# Mutations in a minibinder against ribonuclease VapC

The target was the bacterial ribonuclease VapC.

Target sequence: MPLYMLDTDISSYIMKRTHEAVLRRLRKTAVSDVCISAITQAELAYGVEVSPRKSQDAEALHEFLRYVQVLGFPSEAGTDYAQIRAHLKQRGTMIGANDLLIAAHARALKLTLVTNNTREFSRVPGLTLENWAAPARAR

Starting binder sequence: SEEGLSPAELKAYRKKRRQANQEELLDMVEEGDRLKKEAEETGSPEVQRAHEELDAFIDRKKAEWIAQGEADAATE

Folding the sequences together gives this model.
């Protein structure tokens, strides 16, 4: 069972090598401990499809997928999705549609969601977050 | 072997194995990148086949390590 689910933005940082701290942490994390949702895989594949550097970005995606498991969205996560969506609607704090599916996926499996978008995902009840992209504190 | 290990020893043994597997994965991916670049630069069919064989091997090892991680979790 993995421990960490990477969100789409963190995954994109890894593909593009834009955040050294994220790369270092991923390199230290066993492939059996880290995953992405098939929703994230779909978003990354779309990014490749529309890329002006399609061949280069397809290779980057292929390389990234070697370090992580891809998990299909389990039917059991539908209950988590519904509960989260209703909660966020009542509070007027809705998040993006795909982010909602990813949050439901991580919560249903009791995984830690790795994200740099902690302000949005912190709105999700019962979801543990880590930010591997957080900058070192200023002096 | 895992036989005779205390719970703490078992966890440490499995962690070291996962770390070794991760290091092996990183090494294989780096070698695959090198072979791919060489195949592109030279057009060598032999280098291209070596690259493809390594890719397939990496995929098999990754699946094996994922399955092992699931088996470990079921016994912990």
């Amino acid at each position: 069972m993995p421990l960490y689910m990477l969100d789409t933005d963190i995954s994109s940082y890894i593909m593009k090598r834009t955040h050294e701290a994220v790369l270092r942490r991923l390199r230290k994390t066993a492939v059996s401990d880290v995953c992405i949702s098939a929703i994230t895989q779909a978003e990354l594949a779309y990014g490749v499809e529309v890329s002006p550097r399609k061949s280069q970005d397809a290779e980057a995606l292929h390389e990234f997928l070697r370090y992580v498991q891809v998990l299909g969205f389990p039917s059991e996560a539908g209950t988590d999705y519904a509960q989260i969506r209703a909660h966020l609607k009542q509070r007027g704090t809705m998040i993006g549609a795909n982010d909602l599916l990813i949050a439901a996926h991580a919560r249903a499996l009791k995984l830690t969601l790795v994200t740099n978008n902690t302000r949005e995902f912190s709105r999700v009840p019962g979801l543990t977050l880590e930010n591997w992209a957080a900058p070192a504190r200023a002096r | 072997s895992e036989e005779g290990l205390s719970p703490a020893e078992l966890k440490a043994y499995r962690k070291k194995r996962r770390q070794a597997n991760q290091e092996e994965l990183l090494d294989m991916v780096e070698e695959g990148d090198r072979l791919k670049k060489e195949a592109e630069e030279t057009g060598s069919p032999e280098v291209q086949r070596a690259h493809e064989e390594l890719d397939a091997f990496i995929d098999r090892k990754k699946a094996e390590w994922i399955a092992q991680g699931e088996a470990d979790a079921a016994t912990e």

All structures and effects on binding described here were computed from models of the complex, not measured.

## The edges of the interface

The first candidate carried Lys36Arg in binder helix 1, where the lysine rested against target Glu59. Predicted affinity was essentially unchanged, so the starting sequence remained the working design. The arginine kept that packing and added a salt bridge to Glu59, while binder Trp65 lost its contact with target Val31. Charged groups must shed water to pair up, which may be why the extra bridge brought no net benefit.

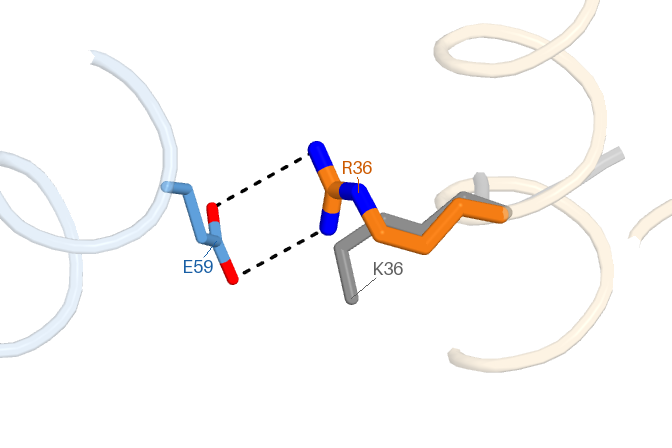
Lys36Arg beside target Glu59, with the old side chain in gray, the new one in orange and the target in blue. In every panel, a dashed line is a polar contact in that particular model; a bond that most other predictions lack is treated as absent in the text.

Ile66Leu altered a helix 2 residue that lay against target Gln69. Predicted affinity decreased sharply, and the binder could no longer be placed reliably on the target. The two side chains are the same size but branch at different carbons, so shape probably mattered here as well as hydrophobicity.

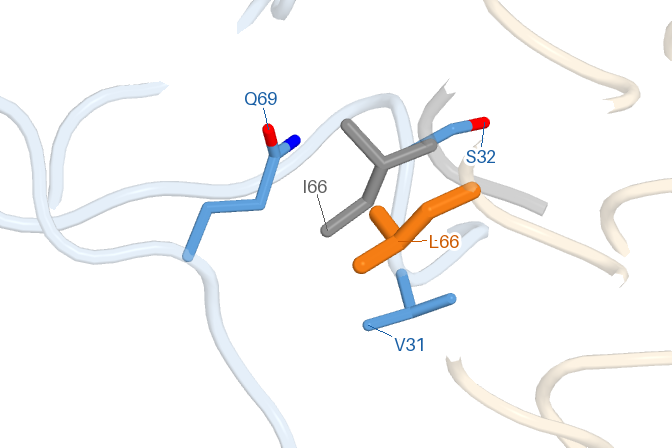
Ile66Leu with target Val31, Ser32 and Gln69.

A turn further along helix 2, Gly69Gln replaced a glycine that only grazed target Met1 and Ser32. This candidate had much lower predicted affinity and no dependable binding mode. Glycine leaves room where surfaces approach closely, and a glutamine may simply not have fitted.

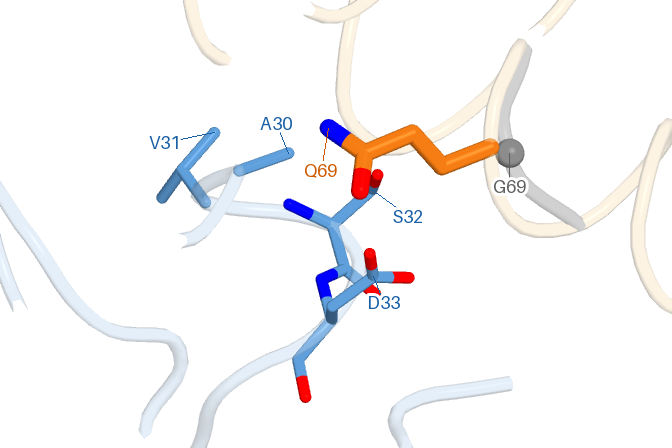
Gly69Gln, overlaid on the working design's pose, with target Ala30, Val31, Ser32 and Asp33.

Arg18Glu+Asp55Met changed a charged residue on each helix. Binder Arg18 had touched target Ala30 and paired with target Asp33, while binder Asp55 had formed a salt bridge with target Arg66. Predicted affinity was far lower, and no well-defined complex emerged. An acid facing target Asp33 or the loss of a partner for Arg66 could each have been responsible.

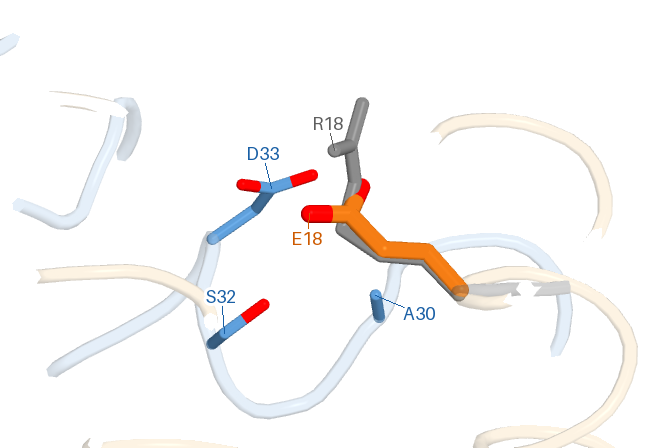
Arg18Glu, overlaid on the working design's pose, with target Ala30, Ser32 and Asp33.

## The surface around target Glu63, Arg66 and Tyr67

In Asp33Ser+Trp65Phe, the binder's original Asp33 on helix 1 had sat near the similarly charged target Glu63, and its Trp65 on helix 2 had leaned on target Val31. Predicted affinity increased, and both mutations entered the working design. Ser33 hydrogen-bonded to Glu63, while Phe65 only brushed target Val31 and Ser32. Binder Gln22 and Leu25 gained packing against Val31, and Gln22 also bonded to the backbone of target Leu26. Trading repulsion for a hydrogen bond was a plausible cause, though this pair did not separate the two effects.

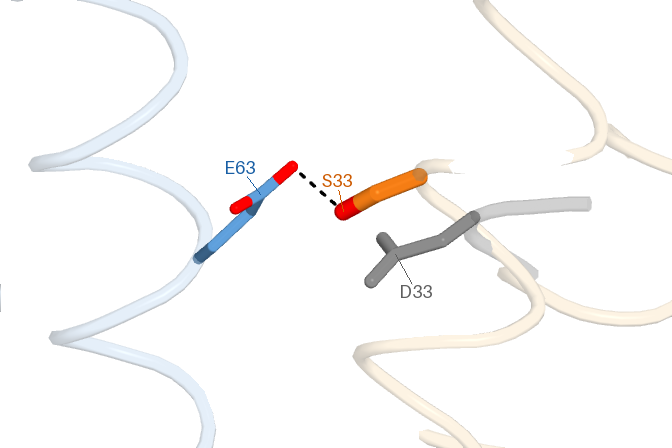
Asp33Ser with target Glu63.

Leu26Phe changed a helix 1 leucine that nestled against the target's Leu26, Arg27 and Tyr67. Predicted affinity was much higher, and the mutation was carried forward. The phenylalanine touched the same residues, and binder Val29 now also met target Arg66. A nonpolar side chain with longer reach probably made fuller contact with this patch, where a leucine, a tyrosine ring and the carbon stem of an arginine can all offer hydrophobic surface.

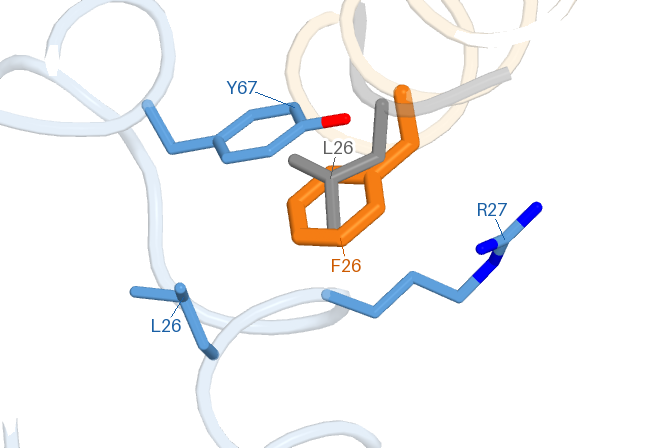
Binder Leu26Phe with target Leu26, Arg27 and Tyr67.

Lys62Ile replaced a helix 2 lysine that lay along target Val31 and Arg66 and hydrogen-bonded to the backbone of target Leu65 and Val68. A large decrease in predicted affinity followed, so the lysine stayed. Isoleucine packed against target Arg66 and Tyr67 but could not make those bonds. Binder Phe26 lost contact with Tyr67, binder Val29 with target Glu63 and Arg66, and binder Asp55 ended up near the like charge of Glu63. The site seemed to need lysine's slender chain with an amine at its tip, which suits backbone carbonyls at the end of a target helix.

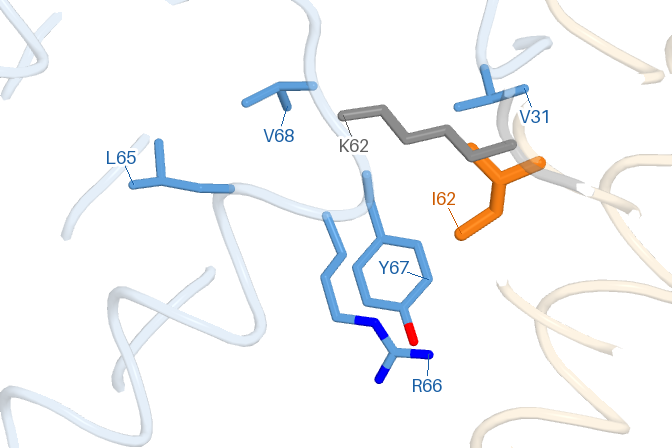
Lys62Ile with target Val31, Leu65, Arg66, Tyr67 and Val68.

## In and around the target's Thr29 to Asp33 stretch

Ala73Trp put a large ring near the end of helix 2, where the alanine had no consistent contact with the target. Predicted affinity stayed about the same, and the mutation was not kept. The tryptophan merely skimmed target Met1, Leu3 and Asp33, presumably burying too little surface to matter.

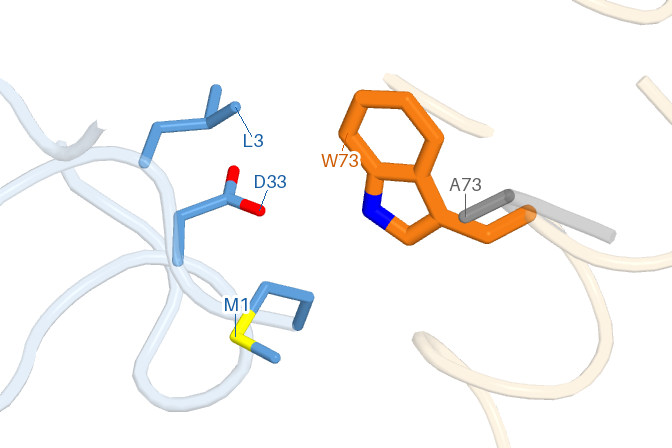
Ala73Trp with target Met1, Leu3 and Asp33.

Gln22Asp+Ile58Tyr involved both helices. On helix 1, Gln22 had hydrogen-bonded to the backbone of target Leu26, Thr29 and Val31 while packing against target Arg27, Thr29, Ala30 and Val31. On helix 2, Ile58 had rested on target Arg66. Predicted affinity decreased greatly, and the modelled binder had no reliable position. Aspartate is shorter than glutamine and lacks its hydrogen-bond donor, so it was probably a poor match for that backbone, although the tyrosine may also have crowded Arg66.

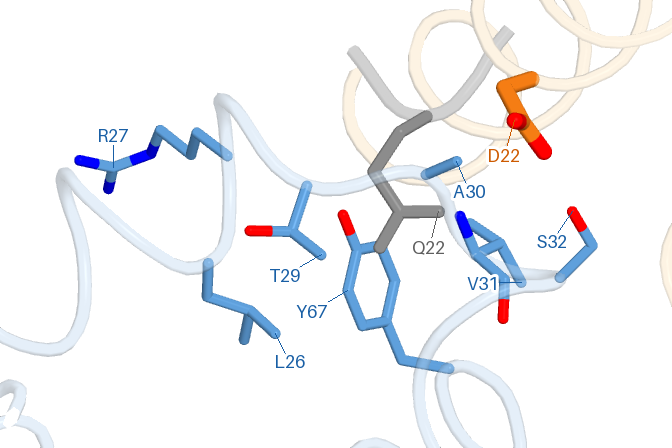
Gln22Asp with target Leu26, Arg27, Thr29, Ala30, Val31, Ser32 and Tyr67.

## Beside target Arg66

Glu24Lys+Gly32Asn changed two helix 1 positions, neither in lasting contact with the target. Predicted affinity was higher, and this candidate became the working design. Lys24 still made no regular contact and Asn32 only lightly touched target Arg66, though binder Gln22 gained a hydrogen bond to the backbone of target Tyr67. The mutated residues' own contacts did not explain the gain, and neither could be credited alone.

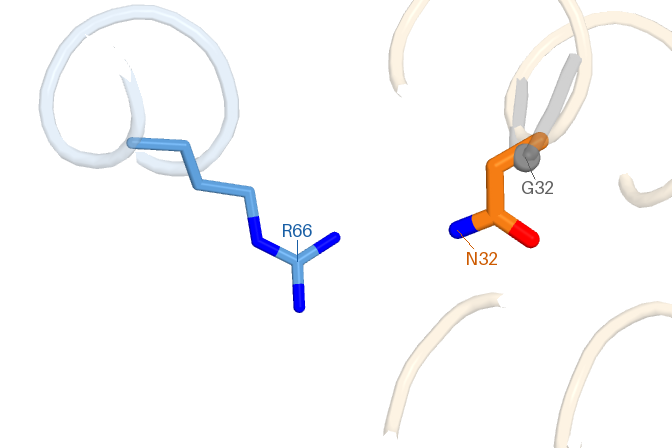
Gly32Asn with target Arg66.

Lys62Tyr returned to the binder lysine that packed against target Val31 and Arg66 and bonded to the backbone of target Leu65 and Val68. Predicted affinity was much lower, with no trustworthy placement of the binder. Tyrosine can donate a hydrogen bond, but its rigid, uncharged ring probably could not follow the lysine's path. As with isoleucine, hydrophobic bulk appeared to be no substitute for a flexible chain ending in an amine.

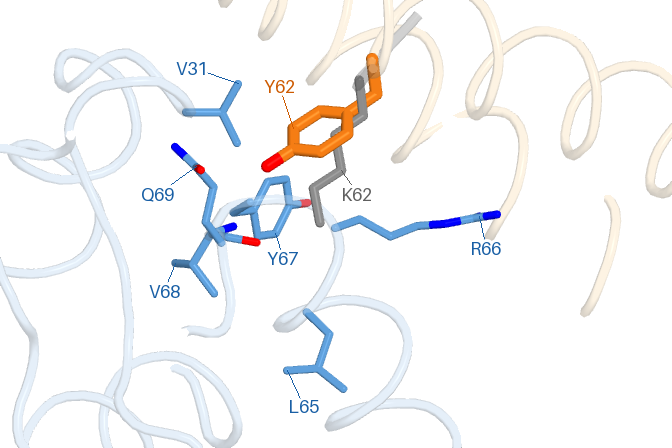
Lys62Tyr, overlaid on the working design's pose, with target Val31 and Leu65 through Gln69.

## The patch formed by target Arg27, Val31 and Tyr67

Phe26Met exchanged the binder ring that sat against target Leu26, Arg27 and Tyr67 for a flexible chain. There was little change in predicted affinity, and the working design kept Phe26. Methionine reached the same residues, although binder Gln22 lost its backbone bonds to target Leu26 and Thr29, and binder Glu30 its salt bridge to target Arg27. Since methionine matched phenylalanine and leucine had not, nonpolar reach seemed more important than aromaticity.

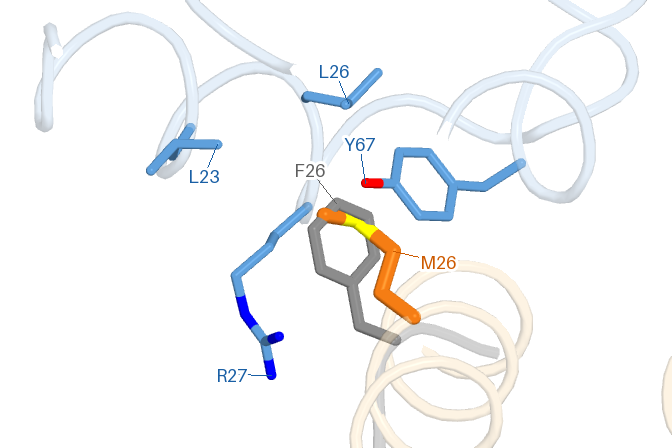
Phe26Met with target Leu23, Leu26, Arg27 and Tyr67.

Gln22Asn+Phe26Lys altered neighbors on one face of helix 1. Gln22 had bonded to the backbone of target Leu26, Thr29, Val31 and Tyr67, and Phe26 had covered target Leu26, Arg27 and Tyr67. The pair decreased predicted affinity by a wide margin. Asn22 bonded to the backbone of target Arg27, Thr29 and Val31 but packed only against Ala30. Lys26 touched Arg27 and Tyr67 and bonded to the Thr29 backbone, yet missed target Leu26, and binder Leu25 lost its contact with Tyr67. The rearranged hydrogen bonds apparently did not make up for the lost packing, and a positive charge beside Arg27 may have added to the cost.

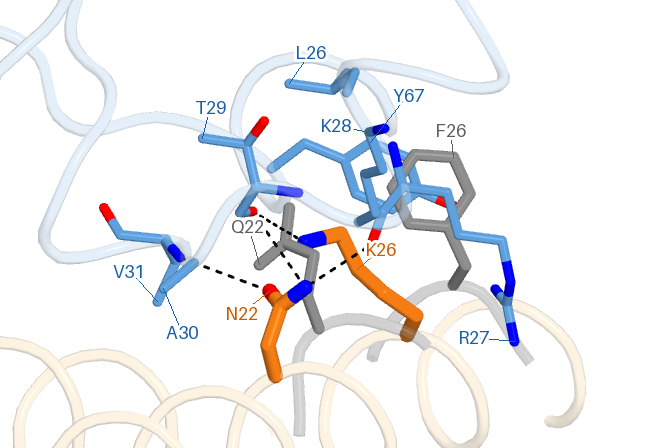
Gln22Asn+Phe26Lys with target Leu26 through Val31 and Tyr67.

Ser6Asn+Phe65Trp combined a change at a binder loop residue that had no steady target contact with a return to tryptophan where Phe65 grazed target Val31 and Ser32. Predicted affinity held level, and neither mutation was adopted. Asn6 likewise found no partner, Trp65 touched the same residues just as lightly, and binder Gln22 lost its bond to the backbone of target Tyr67. Position 65 seemed to accept either ring, an indirect hint that Asp33Ser had mattered more in the earlier pair.

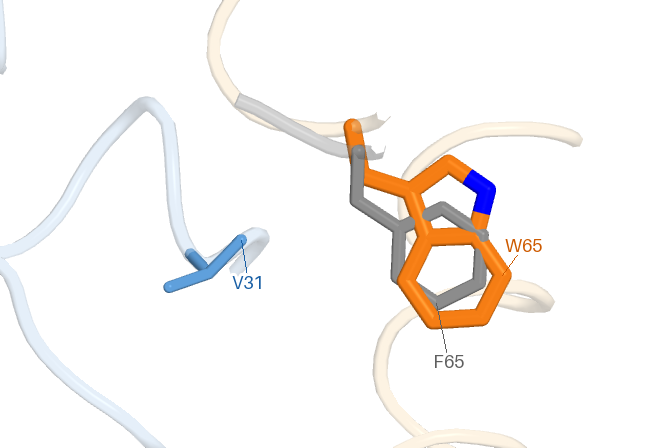
Phe65Trp with target Val31.

Leu25Lys+Phe26Glu introduced charges in helix 1 where Leu25 had packed against target Val31 and Tyr67, and Phe26 against target Leu26, Arg27 and Tyr67. Predicted affinity was far lower, and the arrangement of the complex became uncertain. Glutamate could in principle pair with Arg27, but losing nonpolar contact and drawing charges out of water likely outweighed any such benefit.

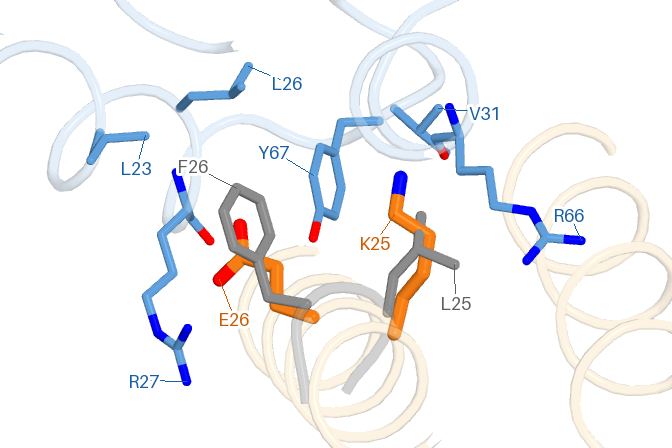
Leu25Lys+Phe26Glu, overlaid on the working design's pose, with target Leu23, Leu26, Arg27, Val31, Arg66 and Tyr67.

Leu25Phe+Glu30Asp enlarged the helix 1 leucine touching target Val31 and Tyr67 and shortened the glutamate paired with target Arg27. Predicted affinity decreased steeply, and the working design stood. Phe25 kept only Val31, and Asp30 paired with target Arg17 instead. Binder Gln22 lost its packing against Arg27 and Val31 and its bond to the Tyr67 backbone, while binder Gln19 met target Lys28 and binder Lys62 bonded to the backbone of target Arg66. These scattered changes suggested that the binder had shifted, which either mutation could have caused.

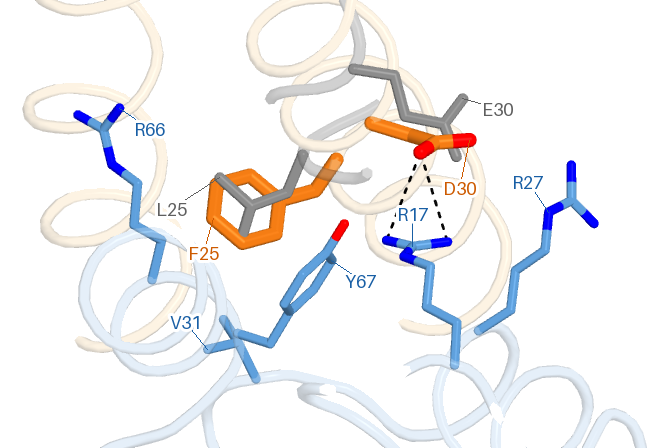
Leu25Phe+Glu30Asp with target Arg17, Arg27, Val31, Arg66 and Tyr67.

## The whole interface

The best design overall carried Glu24Lys+Leu26Phe+Gly32Asn+Asp33Ser+Trp65Phe. It had a confidently modelled interface and much higher predicted affinity than the starting binder.

Final binder sequence: SEEGLSPAELKAYRKKRRQANQEKLFDMVEENSRLKKEAEETGSPEVQRAHEELDAFIDRKKAEFIAQGEADAATE

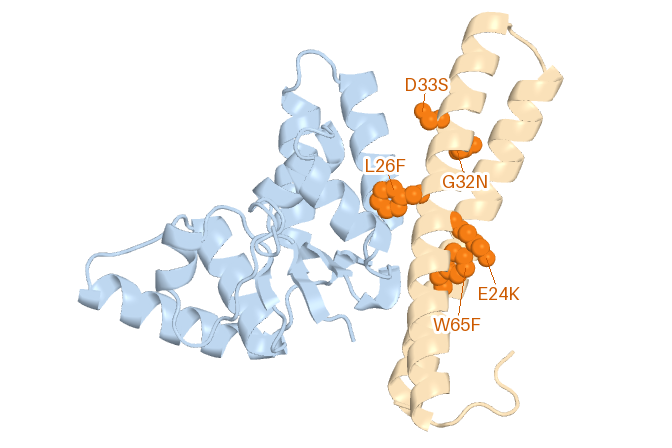
The final complex, with the target in pale blue, the binder in pale orange and the side chains that differ from the start as orange spheres.

On binder helix 1, the predictions favored a glutamine at 22 to hydrogen-bond with the target backbone, and a far-reaching nonpolar residue at 26, phenylalanine or methionine, against target Leu26, Arg27 and Tyr67. Binder Leu25 and Val29 extended the packing around Tyr67. On helix 2, they favored a lysine at 62 to reach the backbone of target Leu65 and Val68, isoleucine over leucine at 66, and glycine over glutamine at 69.

Around this core, the favored design matched the target's charges, though most of these pairs were not tested singly. Binder Asp27 and Glu30 paired with target Arg27, and binder Lys36 with target Glu59. Binder Asp55 and Asp59 paired with target Arg66, which also rested against binder Ile58, and binder position 33 was left neutral near target Glu63.

The predictions argued most directly against replacing Lys62 with a branched or aromatic residue, reshaping Ile66 or adding bulk at 69. Paired mutations also cautioned against shortening Gln22, putting charges at 25 and 26, enlarging Leu25 or Ile58, and disturbing the surrounding salt bridges.